Student: How does a minibinder grip a sheet whose exposed phenylalanines and methionine lie among histidines, charged groups and backbone that needs hydrogen bonds? That is the problem on bacterial S-adenosylmethionine decarboxylase proenzyme.

Target: MFKTFGQHYLVEYIGCEADRIAFVGPVREALLRAAEESRATILETFFHQFEPKGVSGMLFIAESHFSIHTWPEDGYAAFDVLTCGRMEPEKAVESLRKSLGARDVRCRVVSRGYGPEGGSA

Starting binder: SKRELIAIFKVVFDTAEENGMNAEEAMDLADELMEENGLPFDNLSPELKILYDAFKDFMEVVLDR

The two are predicted to dock like this:
Amino acid sequence: MFKTFGQHYLVEYIGCEADRIAFVGPVREALLRAAEESRATILETFFHQFEPKGVSGMLFIAESHFSIHTWPEDGYAAFDVLTCGRMEPEKAVESLRKSLGARDVRCRVVSRGYGPEGGSA
Amino acid sequence: SKRELIAIFKVVFDTAEENGMNAEEAMDLADELMEENGLPFDNLSPELKILYDAFKDFMEVVLDR
């Protein structure tokens, strides 16, 4: 039996408001709010501004990480969060839906882990 | 430690952007800095290996997009 580190949420936001996903400022604010509302502890942040528009951002958190990639020309954002269960990832997903103005959200959840040394998984 | 590994990733991210590195070059730098700081990949816990892979995937999007 594998011991699960946590669950990995793979999220797609569709029909986002382009102005909310085009530049680092709004995306950074949205991601930091999602971390706060999900009770994640932020250790470090990385953000990159694509030209002319589009953002990639990553938060390393105590529980693992958040990342987001945006395509404002398509109204699309991809978000993922890995959690060990001490935070509330569904709240991050909903926080971003509101912040980005998404009309639809698609979400998959995958368990992450490895088999334990000494027989339990 | 996790904080030490993340600090290395921050240096790599900043350096790669400033110098126009591709993802392969950035991760080679990460491996080098990790070894210099006593954190070679093979010695990382499974949790930290996952963080390394997440950083690698992120850098591939940032530098190869």
């Amino acid at each position: 039996m594998f011991k699960t580190f946590g669950q990995h949420y793979l999220v797609e936001y569709i029909g986002c408001e382009a102005d909310r996903i085009a530049f680092v400022g709004p995306v950074r604010e949205a991601l930091l709010r999602a971390a706060e509302e999900s009770r994640a502890t932020i250790l470090e942040t990385f953000f990159h501004q694509f030209e002319p528009k589009g953002v990639s951002g990553m938060l390393f958190i105590a529980e693992s990480h958040f990342s987001i990639h945006t395509w404002p020309e398509d109204g699309y954002a991809a978000f993922d969060v890995l959690t060990c269960g001490r935070m509330e990832p569904e709240k991050a997903v909903e926080s971003l839906r509101k912040s980005l103005g998404a009309r639809d959200v698609r979400c998959r959840v995958v368990s992450r882990g490895y088999g334990p040394e000494g027989g339990s998984a | 430690s996790k904080r030490e590994l993340i600090a290395i990733f921050k240096v790599v991210f900043d350096t790669a952007e400033e110098n126009g590195m591709n993802a392969e070059e950035a991760m080679d730098l990460a491996d080098e800095l990790m070894e210099e700081n006593g954190l070679p990949f093979d010695n990382l816990s499974p949790e930290l290996k996952i963080l390394y892979d997440a950083f690698k995937d992120f850098m591939e999007v940032v530098l190869d997009r």

Tutor: The binder lays its first and third helices against that sheet. Every structure and outcome here is computed by a prediction model, with no assay behind it. Each variant is compared with the template, the best binder so far.

Student: Take I50W+L51Y, in helix 3. The isoleucine rests on target F5, the leucine on target F60 and S64.

Tutor: Predicted binding is stronger, and this becomes the template. W50 spreads across target F5, G6, L82, R112 and Y114. Y51 keeps the leucine's contacts and hydrogen-bonds to the backbone of target I61 and A62. Broader coverage and polar anchoring may both help, but neither edit is tested alone.

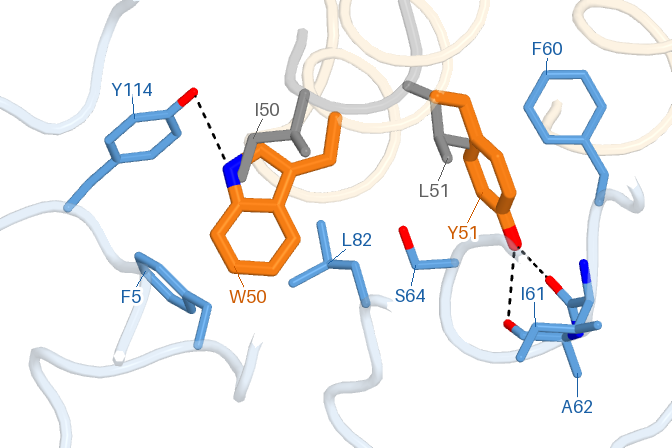
I50W+L51Y near target F5, F60 and L82, with old side chains gray, new ones orange and target residues blue. Only one of the repeated predictions is pictured each time, with dashes for its possible hydrogen bonds; some don't hold up in repeat predictions, and the text doesn't count them.

Student: What about K2E+E17R+A54S? In helix 1, K2 touches target L43 and bonds to the A62 backbone, while E17 bonds to target H48. In helix 3, A54 meets target H65.

Tutor: It ranks about level, so the template stays. E2 loses the backbone bond, R17 still bonds to H48, and S54 gains a hydrogen bond to H65. Gains and losses could be cancelling.

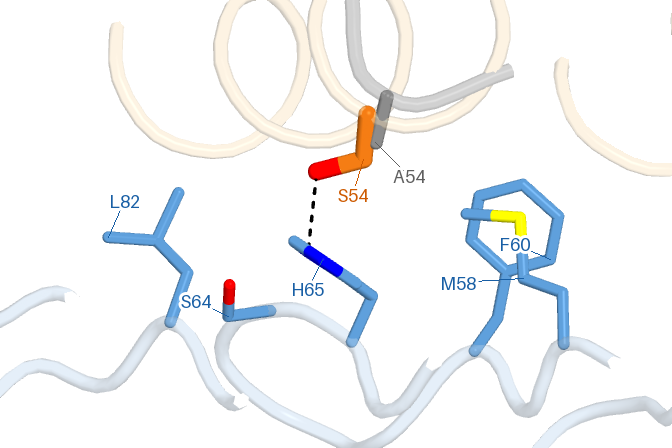
A54S beside target M58, S64 and H65.

Student: And K10R? This helix 1 lysine lies against target E44 and F46 and bonds to the T45 backbone.

Tutor: Predicted binding is essentially unchanged, and the edit is left out. Arginine keeps those partners and forms a salt bridge with E44, perhaps worth little in competition with water.

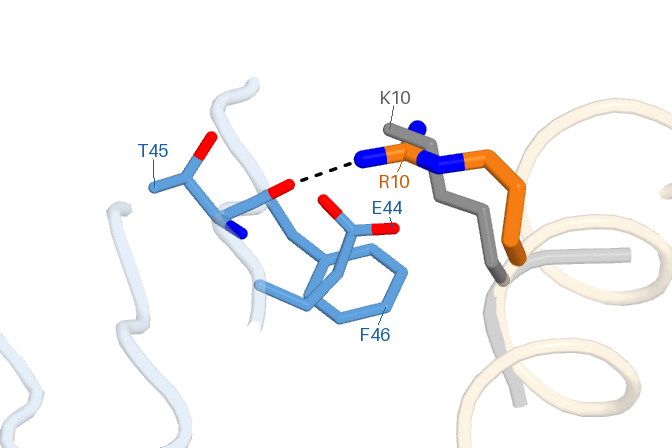
K10R with target E44, T45 and F46.

Student: K2L+F9L+F58L replaces K2 at target L43 and A62, F9 on target F60, and F58, which spans target F46, S56, G57, M58 and H69.

Tutor: The ranking holds steady, as does the template. L2 retains L43, L9 retains F60, and L58 reaches only F46 and M58. Leucine apparently preserves enough hydrophobic contact.

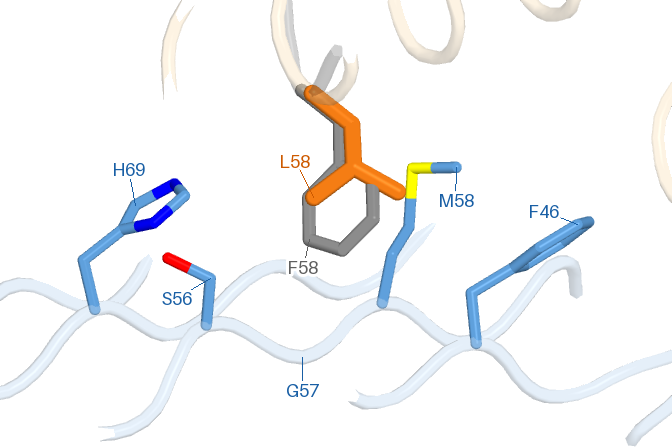
F58L facing target F46, M58 and H69.

Student: What does R65Y do? The binder's terminal arginine lies against target F50 and W71 and hydrogen-bonds to the T70 backbone.

Tutor: Predicted binding is far weaker. Tyrosine only grazes F50, and binder K10 loses its backbone bond too. Arginine probably suits this spot because it can lie along aromatic rings while donating a hydrogen bond from its tip.

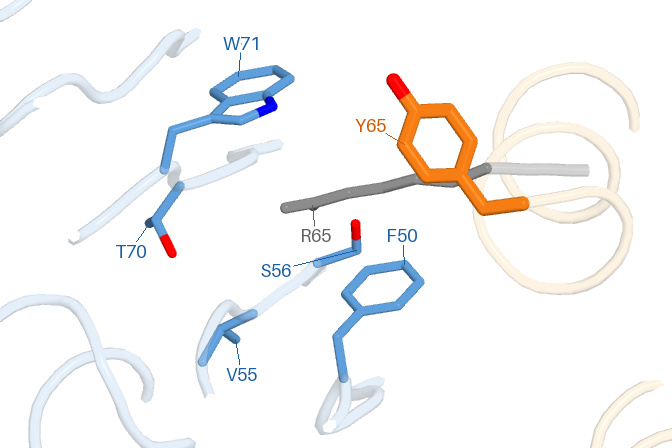
R65Y near target F50, T70 and W71.

Student: Consider K2V+F55E. K2 meets target L43 and A62, and F55, in helix 3, covers target F46 and F60.

Tutor: This ranks far lower, and the binder cannot be placed reliably. The likely cost is burying a carboxylate against two phenylalanines, although the edits are not separated.

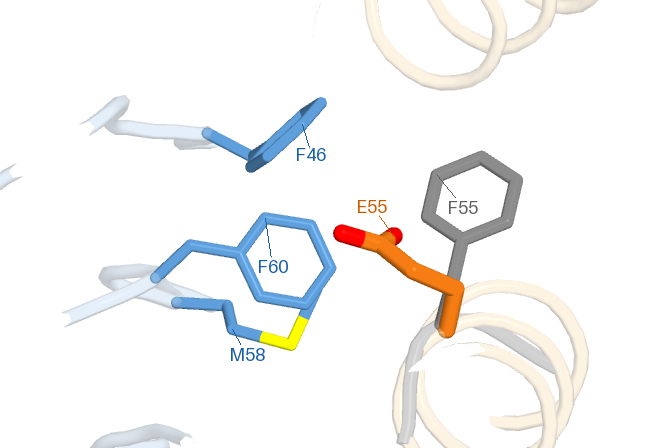
F55E laid onto the template's pose, by target F46, M58 and F60.

Student: How about I6N+K10F+F55W? I6 touches target L43, E44 and F60; K10 meets target E44, T45 and F46; F55 covers target F46 and F60.

Tutor: It ranks lower. N6 bonds to E44 but leaves L43, F10 keeps only F46, and W55 retains both rings. Lost packing and the missing backbone bond along helix 1 may outweigh a new salt bridge from binder D53 to target R112.

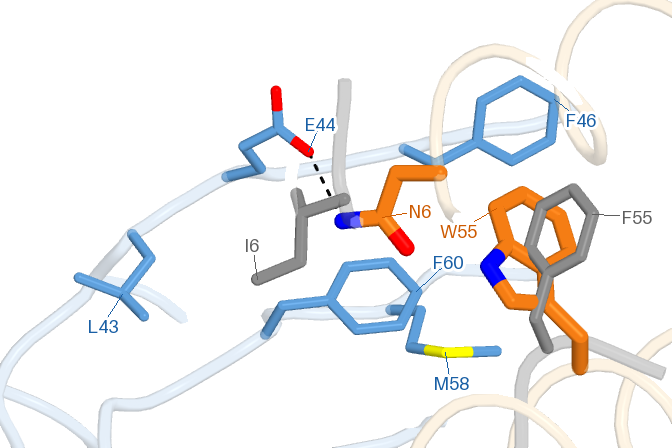
I6N+F55W among target L43, E44, F46 and F60.

Student: In F13M+F58Y+R65Y, the old F13 sits on target F46, F58 stretches from there to target H69, and R65 holds target F50, T70 and W71.

Tutor: Predicted binding weakens sharply. M13 still touches F46, Y58 trades H69 for a bond to the target H48 backbone, and Y65 keeps only F50. Binder E17 also loses its hydrogen bond. Given its effect alone, R65Y could account for the drop.

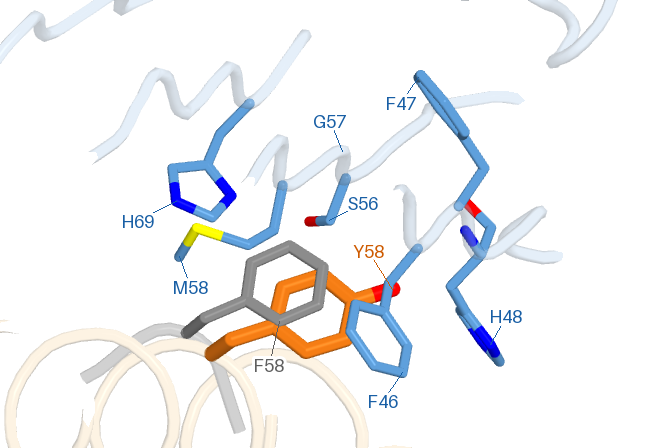
F58Y with target F46, H48 and H69.

Student: And K2Y+K49Y? K2 contacts target L43 and A62, while K49, in helix 3, just brushes target Y114.

Tutor: Weaker binding is predicted. Y2 keeps L43 without the backbone bond, and Y49 finds no lasting partner. Binder P46 and W50 both lose Y114, and K10 loses its backbone bond, suggesting a loosening across both helices.

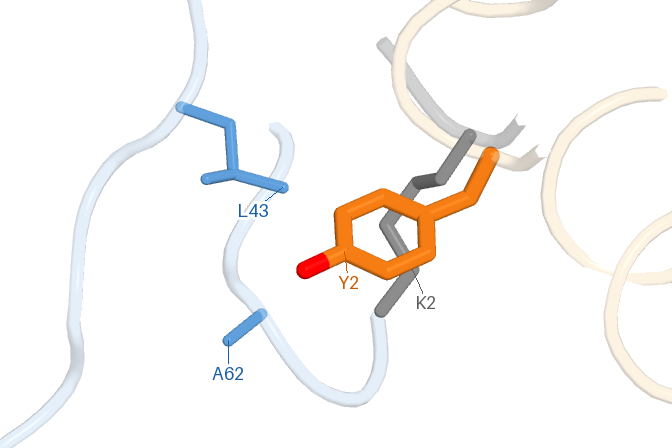
K2Y beside target L43 and A62.

Student: What of K2M+F9R+R65I? K2 meets target L43 and A62, F9 rests on target F60, and R65 engages target F50, T70 and W71.

Tutor: The variant falls far below the template, with no dependable bound arrangement. Plausible causes are a charge entering the hydrophobic patch and isoleucine's inability to supply arginine's hydrogen bond.

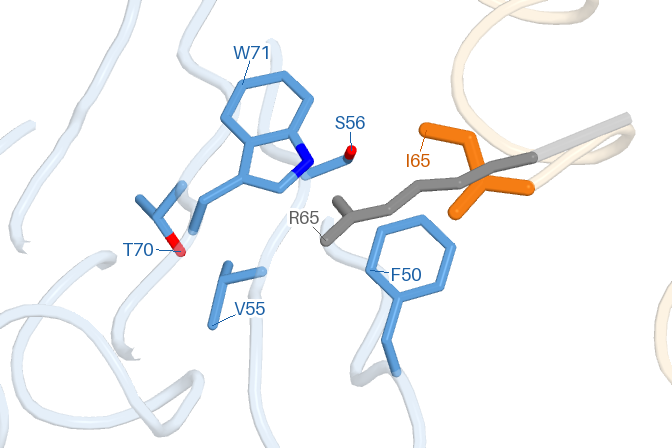
R65I superimposed on the template's pose, near target F50, T70 and W71.

Student: F13M+K49D changes the ring on target F46 and the lysine brushing target Y114. How does it fare?

Tutor: Predicted binding is much weaker. M13 merely skims target F47, D49 has no stable contact, and binder P46 and W50 again lose Y114. Both variants editing K49 share that loss, so I would not blame methionine alone.

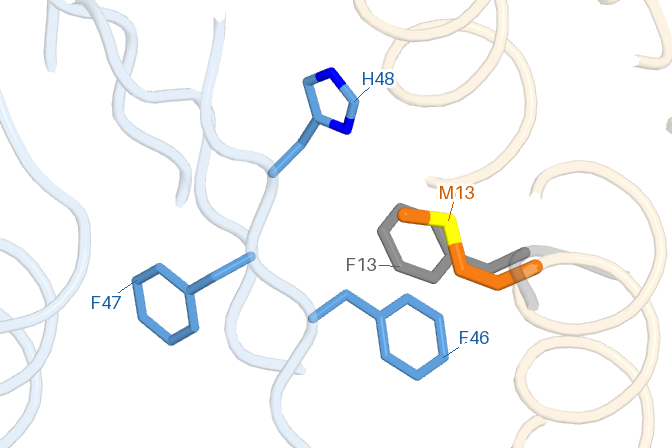
F13M next to target F46, F47 and H48.

Student: What happens with E17R by itself? The glutamate hydrogen-bonds to target H48.

Tutor: It ranks higher, and E17R joins the template. Arginine bonds to H48 and also lies against it, though binder Y51 loses its bond to target A62. The longer side chain may add useful packing, a benefit that K2E or A54S presumably masks in the earlier combination.

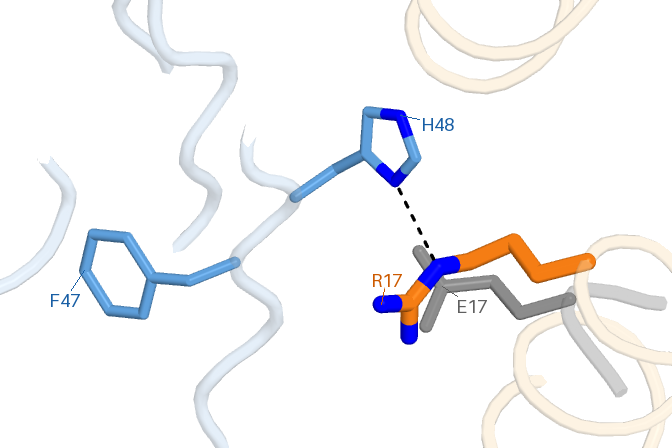
E17R beside target F47 and H48.

Student: Then K10Y+F58M+R65I? K10 and R65 bond to the backbone of target T45 and T70 respectively, and F58 covers the patch around target G57.

Tutor: That ranks much lower, and the modelled placement is too uncertain to read contacts from. Replacing two backbone-binding side chains may be responsible, though methionine's share is unknown.

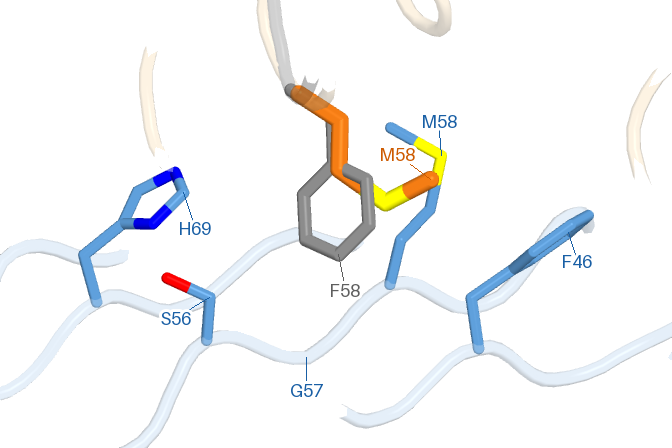
F58M laid onto the template's pose, facing target F46, M58 and H69.

Student: And K10R+P46F+F58W? K10 meets target E44, T45 and F46; P46, in helix 3, touches target Y114; F58 lies across target F46, S56, G57, M58 and H69.

Tutor: Stronger binding is predicted, and all three edits enter the template. R10 forms the E44 salt bridge, the binder's new F46 rests on Y114, and W58 keeps the old contacts while bonding to the G57 backbone. Binder W50 gives up target F5 and Y114. Tryptophan's ring NH is an appealing explanation, especially as K10R alone is neutral, but this variant cannot assign credit.

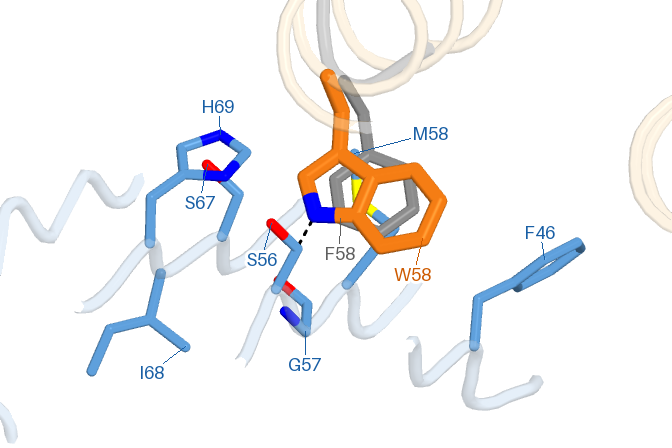
F58W among target F46, G57, M58 and H69.

Student: N22T+W58F alters a loop residue with no regular target contact, plus the tryptophan bonded to target G57. What follows?

Tutor: The ranking is about the same, and the template stands. T22 has no steady partner either, and F58 covers the same residues without the hydrogen bond. That bond therefore seems dispensable.

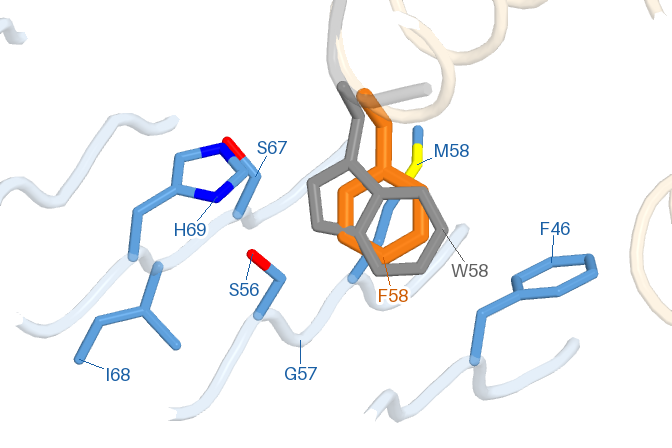
W58F with target S56, G57 and H69.

Student: How about W50L+A54S+R65W? W50 now touches target T4, G6, L82 and R112; A54 meets target H65; R65 holds target F50, T70 and W71.

Tutor: Predicted binding drops steeply. L50 scarcely reaches L82 and R112, W65 keeps only W71, and binder R17 leaves target H48. S54 bonds to H65, but that apparently cannot offset thinner contact at both ends of helix 3.

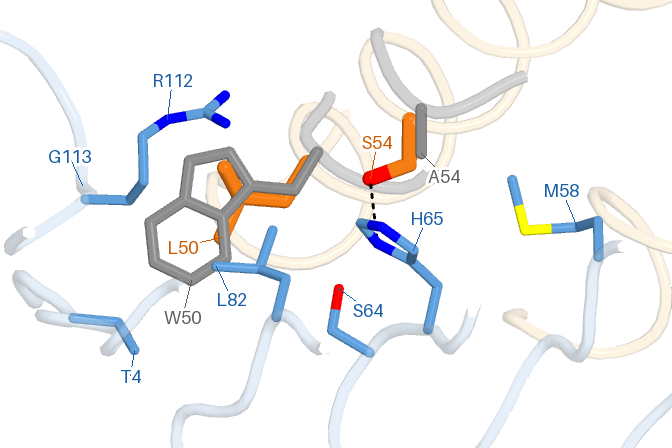
W50L+A54S near target H65, L82 and R112.

Student: In F9L+R17V+W58F, F9 starts on target F46 and F60, R17 on target H48, and W58 on the patch around target G57.

Tutor: It roughly ties with the template, which stays. L9 keeps F60, V17 hardly reaches H48, and F58 lacks the backbone bond, while binder F55 gains target M58. The contacts do not clearly explain why losing R17 costs so little.

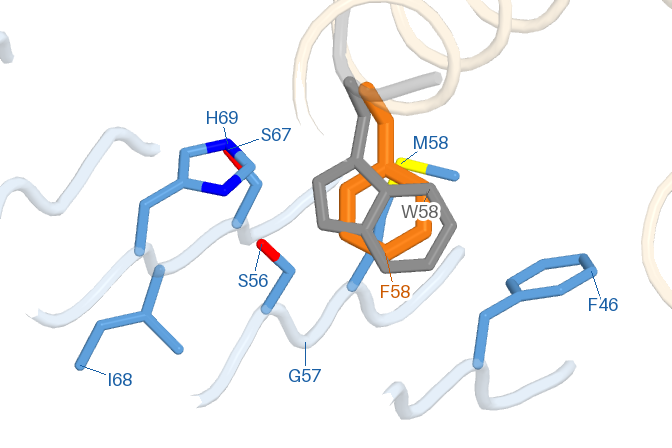
W58F facing target F46, G57 and M58.

Student: And R10Y+F13R+V61E? R10 engages target E44, T45 and F46, F13 shares that F46, and V61, in helix 3, touches target H69.

Tutor: It ranks far lower, without a trustworthy model of the complex. Two hydrophobic contacts become charged and the salt-bridging arginine goes, any of which might contribute.

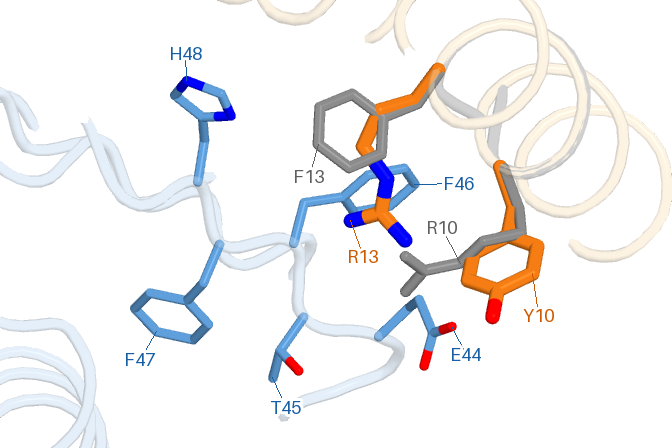
R10Y+F13R superimposed on the template's pose, along target E44, F46 and H48.

Student: Which design comes out best overall?

Tutor: The one carrying K10R+E17R+P46F+I50W+L51Y+F58W. It ranks far above the start, and its interface is predicted with confidence.

Final binder: SKRELIAIFRVVFDTARENGMNAEEAMDLADELMEENGLPFDNLSFELKWYYDAFKDWMEVVLDR

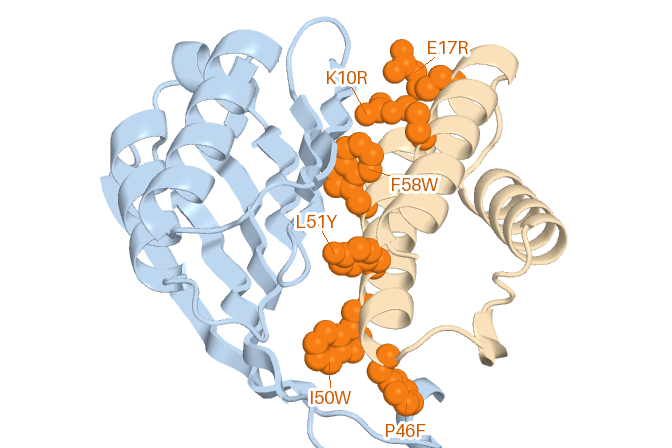
The final complex, with the target pale blue, the binder pale orange and side chains changed from the start as orange spheres.

Student: So what does this target want from a binder?

Tutor: The predictions favor a hydrophobic center, with binder I6, F9, F13 and F55 covering target F46 and F60. Position 58 takes tryptophan or phenylalanine, and leucine is tolerated there and at 9 in the combinations seen. Binder W50 and Y51 are favored as a pair, one reaching toward target L82 and R112, the other bonding to backbone.

Around that center, they favor arginine at binder 65, against target F50, T70 and W71; every variant replacing it ranks far lower. Arginine at 17 helps beside target H48, though it is not indispensable, and lysine or arginine at 10 reaches the target T45 backbone. They disfavor charges at binder 9, 13, 55 and 61, aromatic rings at 10, shrinking W50 and replacing K49, although those warnings all come from combined edits. An extra hydrogen bond or salt bridge does not by itself ensure stronger predicted binding.